The target is an N-acetyltransferase from Thermodesulfobacteriota.

Target sequence: MGRPQPFIIRPARAADLPALTALLELLFSIEEDFSFDEALQRQGLGLLLDSQEAVILVAELQDRVIGMCTGQLLISTAIGGPKVVVEDVVVLPGHHRCGVGSRLLEELAAWARRRGASRLQLLADRNNQPALGFYSHQGWHKTRLICLCKEI

Starting nanobody, numbered sequentially along the chain: QVQLVESGGGLVQPGGSLRLSCAASGFTFSKELMTWVRQAPGKGPEWIATITARGITYYDDSTKGRFTISRDNAKNTLYLQMTSLKPEDTALYYCAKNMLNMIYARRRKPVYRGPGTQVTVSS

Predicted structure:
Amino acid sequence: MGRPQPFIIRPARAADLPALTALLELLFSIEEDFSFDEALQRQGLGLLLDSQEAVILVAELQDRVIGMCTGQLLISTAIGGPKVVVEDVVVLPGHHRCGVGSRLLEELAAWARRRGASRLQLLADRNNQPALGFYSHQGWHKTRLICLCKEI
Amino acid sequence: QVQLVESGGGLVQPGGSLRLSCAASGFTFSKELMTWVRQAPGKGPEWIATITARGITYYDDSTKGRFTISRDNAKNTLYLQMTSLKPEDTALYYCAKNMLNMIYARRRKPVYRGPGTQVTVSS
């Protein structure tokens, strides 16, 4: 029998919105601080698709979207230029063993470099050891800063 | 006091079928993502299938087409219909509220699991 076909990483298209929405449902179902609302997630994804300062990357296997990540440019005065804020990293559970997450982040870093960004940043729960282990293995390091939020 | 209690396991011949059930209480079942996981002796947990609150399903490739996850929100019950069973499907099967394996980035909800039901596929 043949081997599994390799997946590819590509920018998302509008036609991907149903698959992307399903991936966000999966992600937000497991996150403590967020809940899923299909209309809001479609709206947010649409804004990202239309933005020249953002990218949605998808992992596709045999015409199926099996993972995603998003990146948004932010000007950093400390750097004197752009950095990329990474969000929405999610891979279908059955595909974690195939390097999909690593490939998504590698392609996001390449996009960031092409846009002149010298840094990526993301937020992770300090108690999510599997994720922290993954990011550490990919060369990410923790800062001493924490994220503070206020509803307005 | 989340409680998950699996049932429906047993001994079955190769090629056979079983339907597993997971009775849930102590949380709003209809609003939660639910997962089936199996664990064979000496191995780590293996994700089988997930169903979202809206009913979107995801399957591991090794069991796709043979196993079907479903839920009955009126009965607070999760199901796994297994067909064409093989000896390598022998494992302890348990359900979980939420998912055991995740990628990233924010504070995640706790994962709760049941004690499991044994499935043994043997001649």

All structures and outcomes here are model predictions, not experimental results.

## Step 1: N98→V + R107→Y

Today's variant is N98→V + R107→Y, and the predicted call is reduced binding. In the starting binder's CDR3, N98 rests against target I30, while R107 touches target E32 and D125 and shares a backbone hydrogen bond with E32. The variant cannot be placed reliably on the target, and neither change can be blamed alone. The start remains the incumbent, the best design so far.

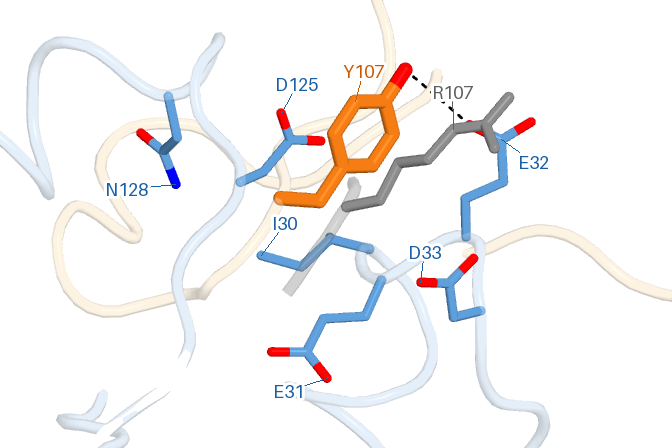
R107→Y near target E32, D33 and D125, with the old side chain gray, the new one orange and target residues blue. The close-ups each come from a single predicted structure, whose polar contacts are dashed; the description keeps to bonds found in a majority of the models.

## Step 2: N98→M

The N98→M variant's predicted affinity sinks below the incumbent's. A short polar amide beside target I30 becomes a longer, nonpolar chain. Methionine might seem a natural partner for isoleucine, but this spot may prefer something small and polar. No dependable model of the complex is available to check that, and N98 stays.

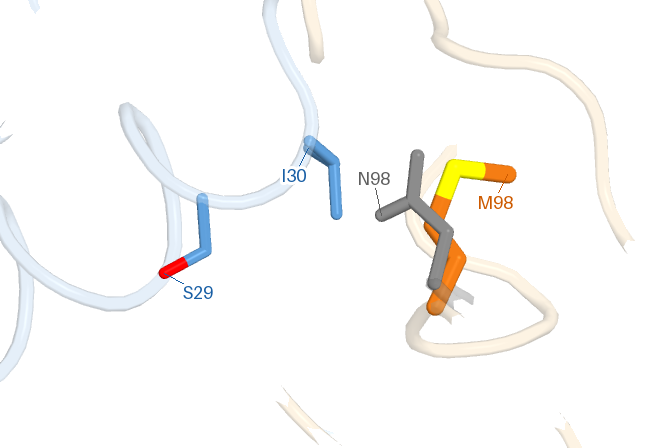
N98→M beside target S29 and I30.

## Step 3: M102→L + R108→G

If M102→L + R108→G is made, the binder is expected to bind far worse. In the incumbent's CDR3, M102 lies against target I30 and R108 against target N128. Branched leucine may fit less well than methionine, or glycine may loosen the loop, but the variant's placement is too uncertain to tell. Both changes are dropped.

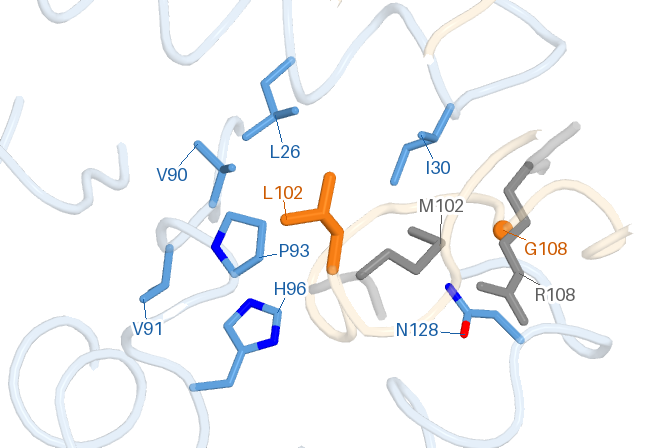
M102→L + R108→G, with target residues including I30, V90 and N128.

## Step 4: R108→T + P110→K

R108→T + P110→K in the binder: likely on par with the incumbent. In CDR3, T108 only grazes target I30 and N128, where arginine leaned on N128, and K110 loses proline's faint touch on target E32. Binder N101 trades packing for a backbone hydrogen bond to target H96, and binder M99 leaves target I30. These shifts may cancel out, and neither change is kept.

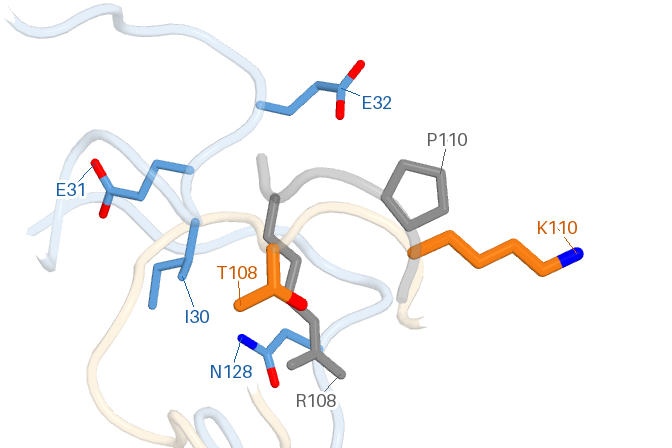
R108→T + P110→K near target I30, E31, E32 and N128.

## Step 5: Y104→F + R106→K

With Y104→F + R106→K in CDR3, the modelled binder appears to outbind the incumbent. Binder Y104 contacts target V89 and F134; F104 keeps these and adds target V91, G101 and Y135. Losing the hydroxyl plausibly lets the ring settle into this largely nonpolar pocket.

Binder R106 forms salt bridges with target E31 and E87. K106 keeps the E87 bridge, holds E31 through a backbone hydrogen bond, and lies against target L123 instead of F34. Credit cannot be split between the changes, and both are carried forward.

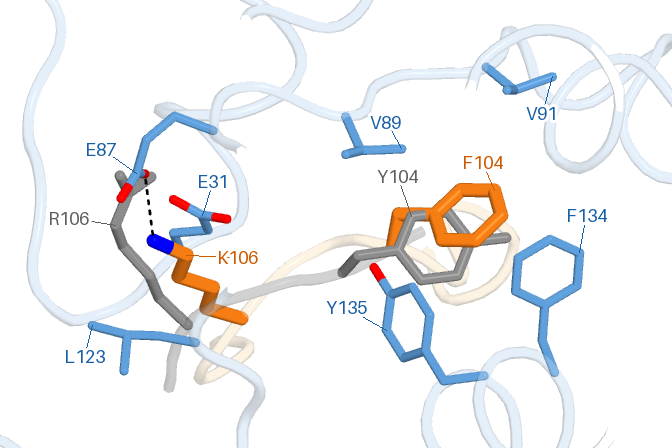
Y104→F + R106→K among target E31, E87, V89, V91, L123, F134 and Y135.

## Step 6: Y58→K + K106→F

The computed effect of Y58→K + K106→F on binding is a large decrease. Binder Y58, in CDR2, covers target L26 and L92, while binder K106 pairs with target E87. The variant has no trustworthy pose, but putting a charge by leucines and a nonpolar ring by glutamates could spoil either site. The incumbent stands.

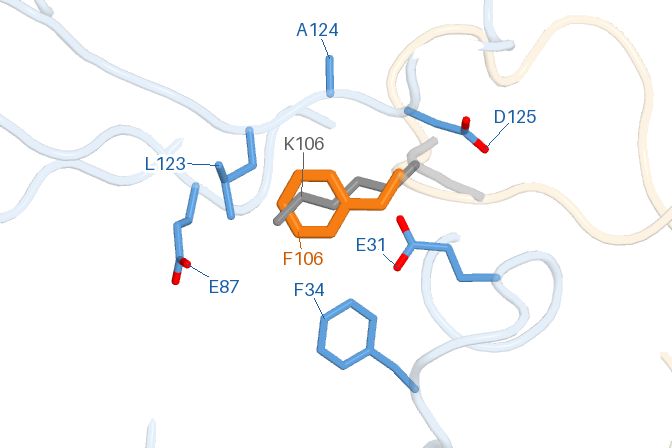
K106→F near target E31, F34, E87 and L123.

## Step 7: F104→L

The predicted call for F104→L is greatly reduced binding. Leucine still reaches target V89 and F134 but loses the ring's contacts with target V91, G101 and Y135. Gains elsewhere, such as binder M102 meeting target V90, do not compensate. This lone change suggests that being nonpolar is not enough and the pocket needs a ring's size and flat shape. F104 stays.

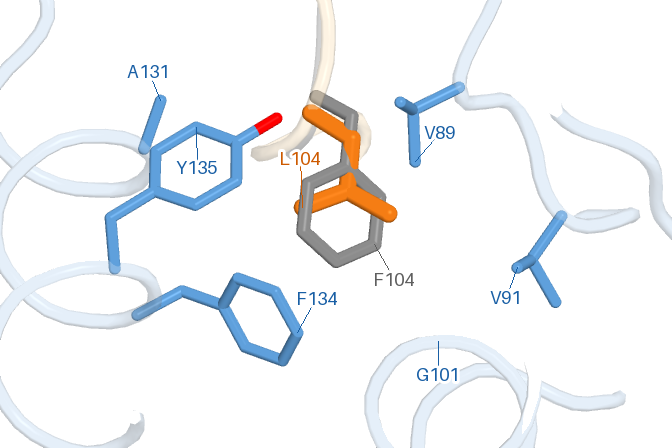
F104→L among target V89, V91, G101, F134 and Y135.

## Step 8: N98→T + K109→A

The N98→T + K109→A variant's predicted affinity falls far below the incumbent's. Binder K109, in CDR3, runs along target I30, E31 and E32 and hydrogen bonds to the backbones of target S29 and I30. Alanine could keep a backbone bond but little of that packing, and threonine alters another neighbour of I30. This is inference, since the variant has no reliable pose. Neither change is kept.

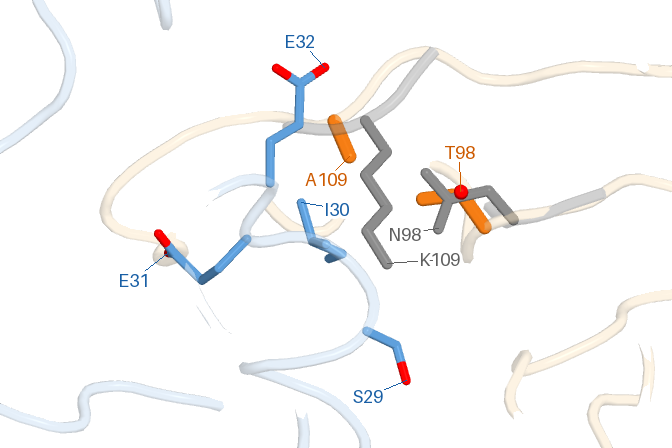
N98→T + K109→A along target S29, I30, E31 and E32.

## Step 9: L33→H + K106→R + K109→G

If L33→H + K106→R + K109→G is made, binding is predicted to be much weaker. Binder L33, in CDR1, sits against target L26 and S29, and histidine is more polar. Position 106 returns to arginine, while glycine removes the side chain lying along target I30 to E32. The variant's binding mode is unresolved and the cost cannot be apportioned. The incumbent holds.

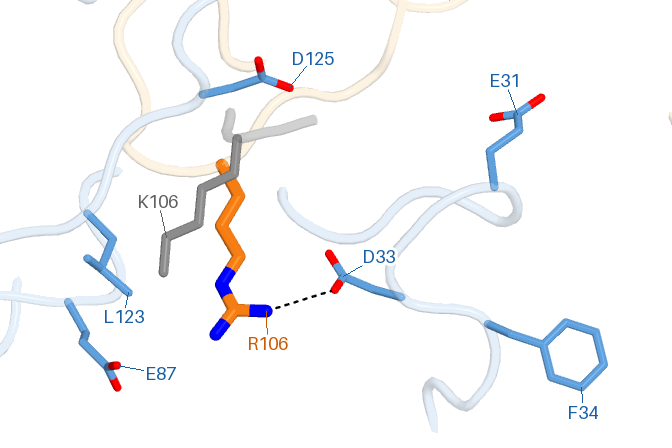
K106→R near target E31, F34, E87 and L123.

## Step 10: R54→V + K106→N + R108→T

R54→V + K106→N + R108→T: likely a far poorer binder than the incumbent. Binder R54, in CDR2, forms salt bridges with target E25 and E38, as K106 does with target E87; binder R108 makes only glancing contact. Each change removes a positive charge near acidic target residues, which may explain the fall, though no credible complex emerges to confirm it. All are dropped.

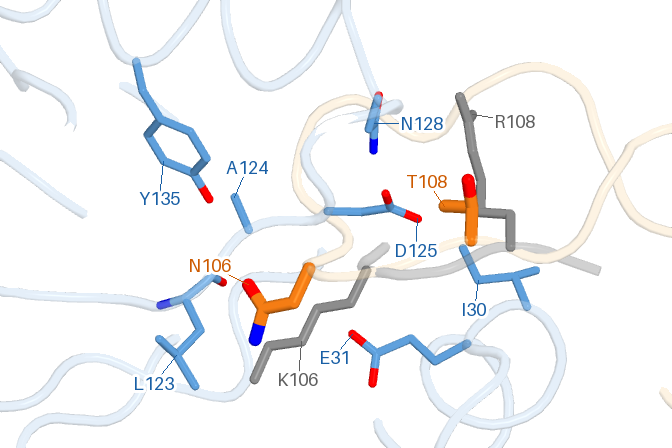
K106→N + R108→T near target E31, L123, D125 and N128.

## Step 11: K106→R + R108→K

With K106→R + R108→K in place, the modelled binder appears to underperform the incumbent. R106 regains the salt bridge to target E31 and keeps that to E87, but lacks lysine's packing against target L123. K108 skims the same target residues as R108. Charge is preserved, so shape may matter at one or both positions. The incumbent stays.

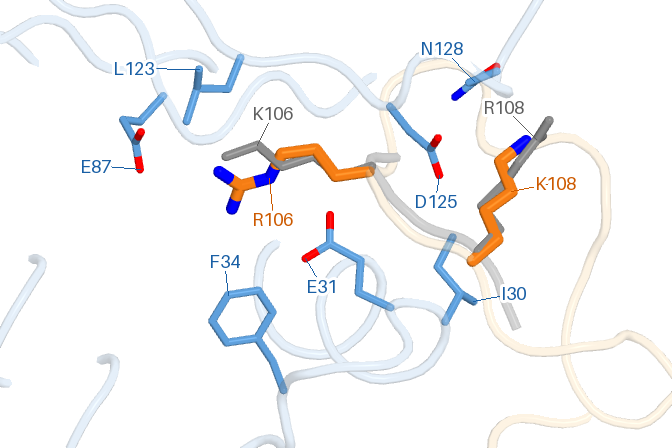
K106→R + R108→K with target E31, E87, L123, D125 and N128.

## Step 12: R108→E

For R108→E, computed binding decreases. Arginine brushes target I30, E32, D125 and N128, whereas glutamate brushes only I30 and E32. Backbone hydrogen bonds from binder R54 to target E25 and from binder I103 to target N128 also disappear. Repulsion from nearby target acids may contribute. The change is dropped.

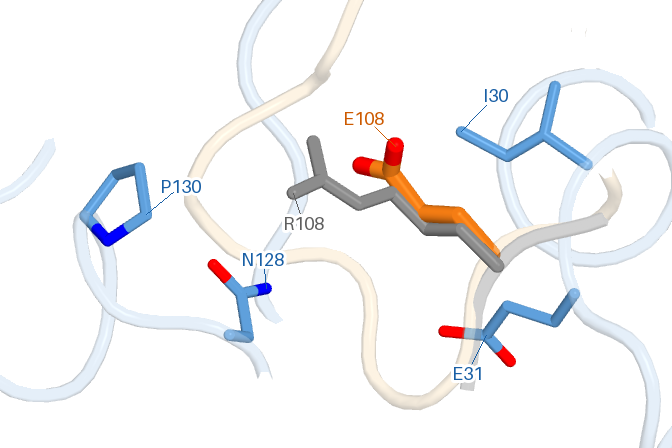
R108→E near target I30, E31, N128 and P130.

## Step 13: R108→N

Next is R108→N, and the predicted call is reduced binding. Asparagine keeps arginine's light touches on target I30, E32, D125 and N128, so local contacts do not explain the result. Elsewhere, losses include binder N98's packing with target I30 and binder N101's with target P93, perhaps through a shift of the loop. R108 stays.

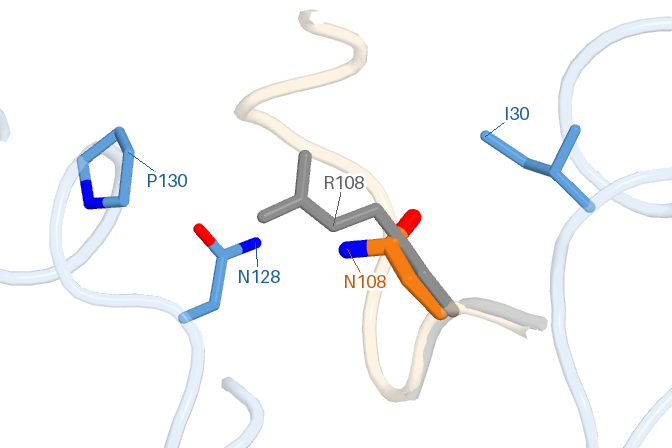
R108→N near target I30, N128 and P130.

## Step 14: N98→D

The N98→D variant's predicted affinity rises above the incumbent's. Aspartate only skirts target S29 and I30, where asparagine pressed against I30. Around it, binder L100 gains target L26 and P93 and binder K109 gains packing with target S29. Binder M99 and N101 leave P93, and Y58 loses its hydrogen bond to target A22.

The benefit may be indirect, with a short polar residue shaping CDR3. That would fit the poorer variants carrying methionine, valine or threonine here, though of those only methionine is tested alone. D98 is carried forward.

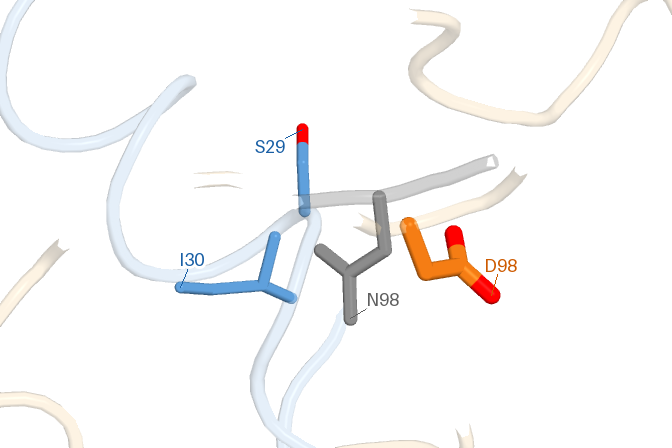
N98→D beside target S29 and I30.

## Step 15: R54→Y

If R54→Y is made, the binder is expected to bind worse. Tyrosine preserves arginine's packing against target E25 and F36, but loses the salt bridges to target E25 and E38 and the backbone hydrogen bond to E25. Packing alone seems a poor substitute for polar partners at this acidic patch. The incumbent is unchanged.

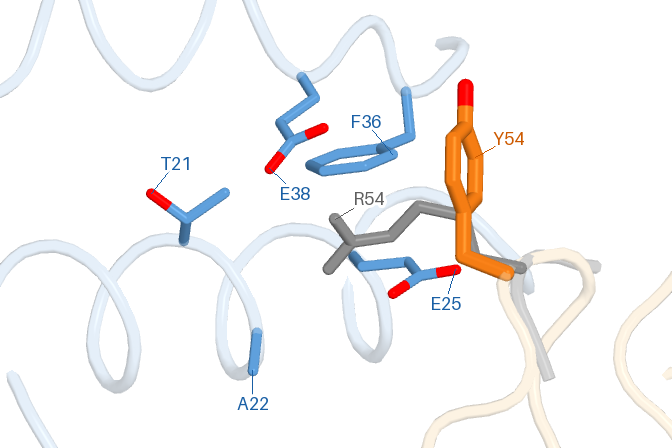
R54→Y near target E25, F36 and E38.

## Step 16: R54→E + I56→N + Y58→K

R54→E + I56→N + Y58→K in CDR2: likely a much poorer binder than the incumbent. Glutamate reverses the charge facing target E25 and E38, and lysine replaces the ring on target L26 and L92. Binder I56 has only slight contact with E25 to lose. Repulsion and lost packing are plausible causes, but the variant has no dependable pose. The set is dropped.

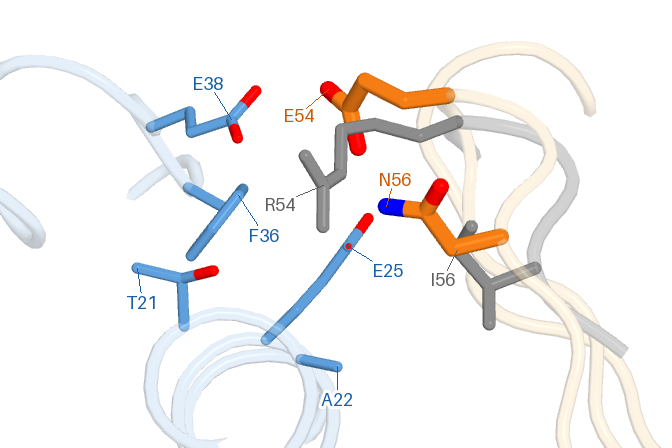
R54→E + I56→N near target A22, E25, F36 and E38.

## Step 17: R54→S + I56→N + I103→P

With R54→S + I56→N + I103→P in place, the modelled binder appears to outbind the incumbent. S54 gives up arginine's salt bridges and its contact with target F36, but keeps the backbone hydrogen bond to target E25 and adds one from its side chain. N56 also hydrogen bonds to E25, which isoleucine hardly reached. Short neutral donors may therefore serve this glutamate in place of a positive charge.

In CDR3, P103 rests on target H96 instead of P130, keeps the backbone hydrogen bond to target N128, and may stiffen the loop. No change is isolated, so they share the credit, and all are kept.

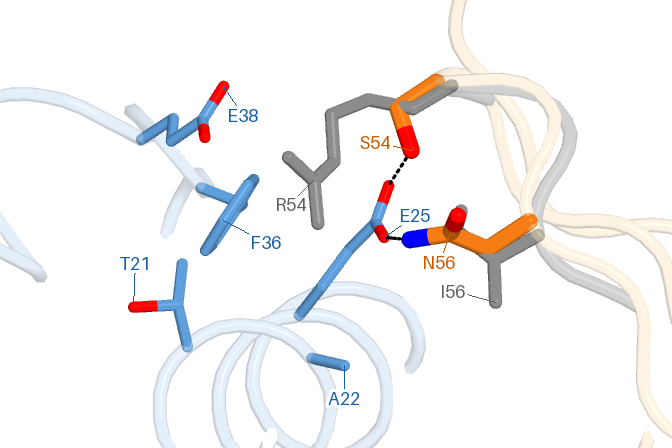
R54→S + I56→N near target A22, E25, F36 and E38.

## The final design

The best design overall comes from step 17. It carries R54→S + I56→N + N98→D + I103→P + Y104→F + R106→K and is predicted to bind far better than the start, with a confidently modelled interface.

Final sequence: QVQLVESGGGLVQPGGSLRLSCAASGFTFSKELMTWVRQAPGKGPEWIATITASGNTYYDDSTKGRFTISRDNAKNTLYLQMTSLKPEDTALYYCAKDMLNMPFAKRRKPVYRGPGTQVTVSS

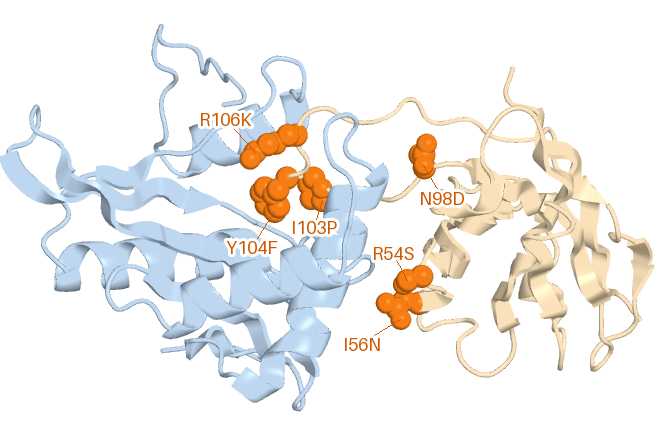
The whole final complex, with the target pale blue, the binder pale orange and side chains that differ from the start as orange spheres.

## What this target wants

The predictions favor an interface carried mainly by CDR3. Phenylalanine at binder position 104 suits the pocket of target V89, G101, F134 and Y135. Lysine at 106 pairs with target E87 while lying against L123, and lysine at 109 follows target S29 to E32, supported by binder R107's backbone bond to E32. Aspartate at 98 and arginine at 108 are favored despite modest direct contact, and proline fits at 103.

In CDR2, the predictions favor hydrogen bond donors at binder positions 52, 54 and 56 around target E25, with tyrosine at 58 over target L26 and L92.

Changes tested alone argue against leucine at binder position 104, methionine at 98, tyrosine at 54, and glutamate or asparagine at 108. Combined changes warn, less directly, against trimming K109, removing the charge at 106 or placing lysine at 58.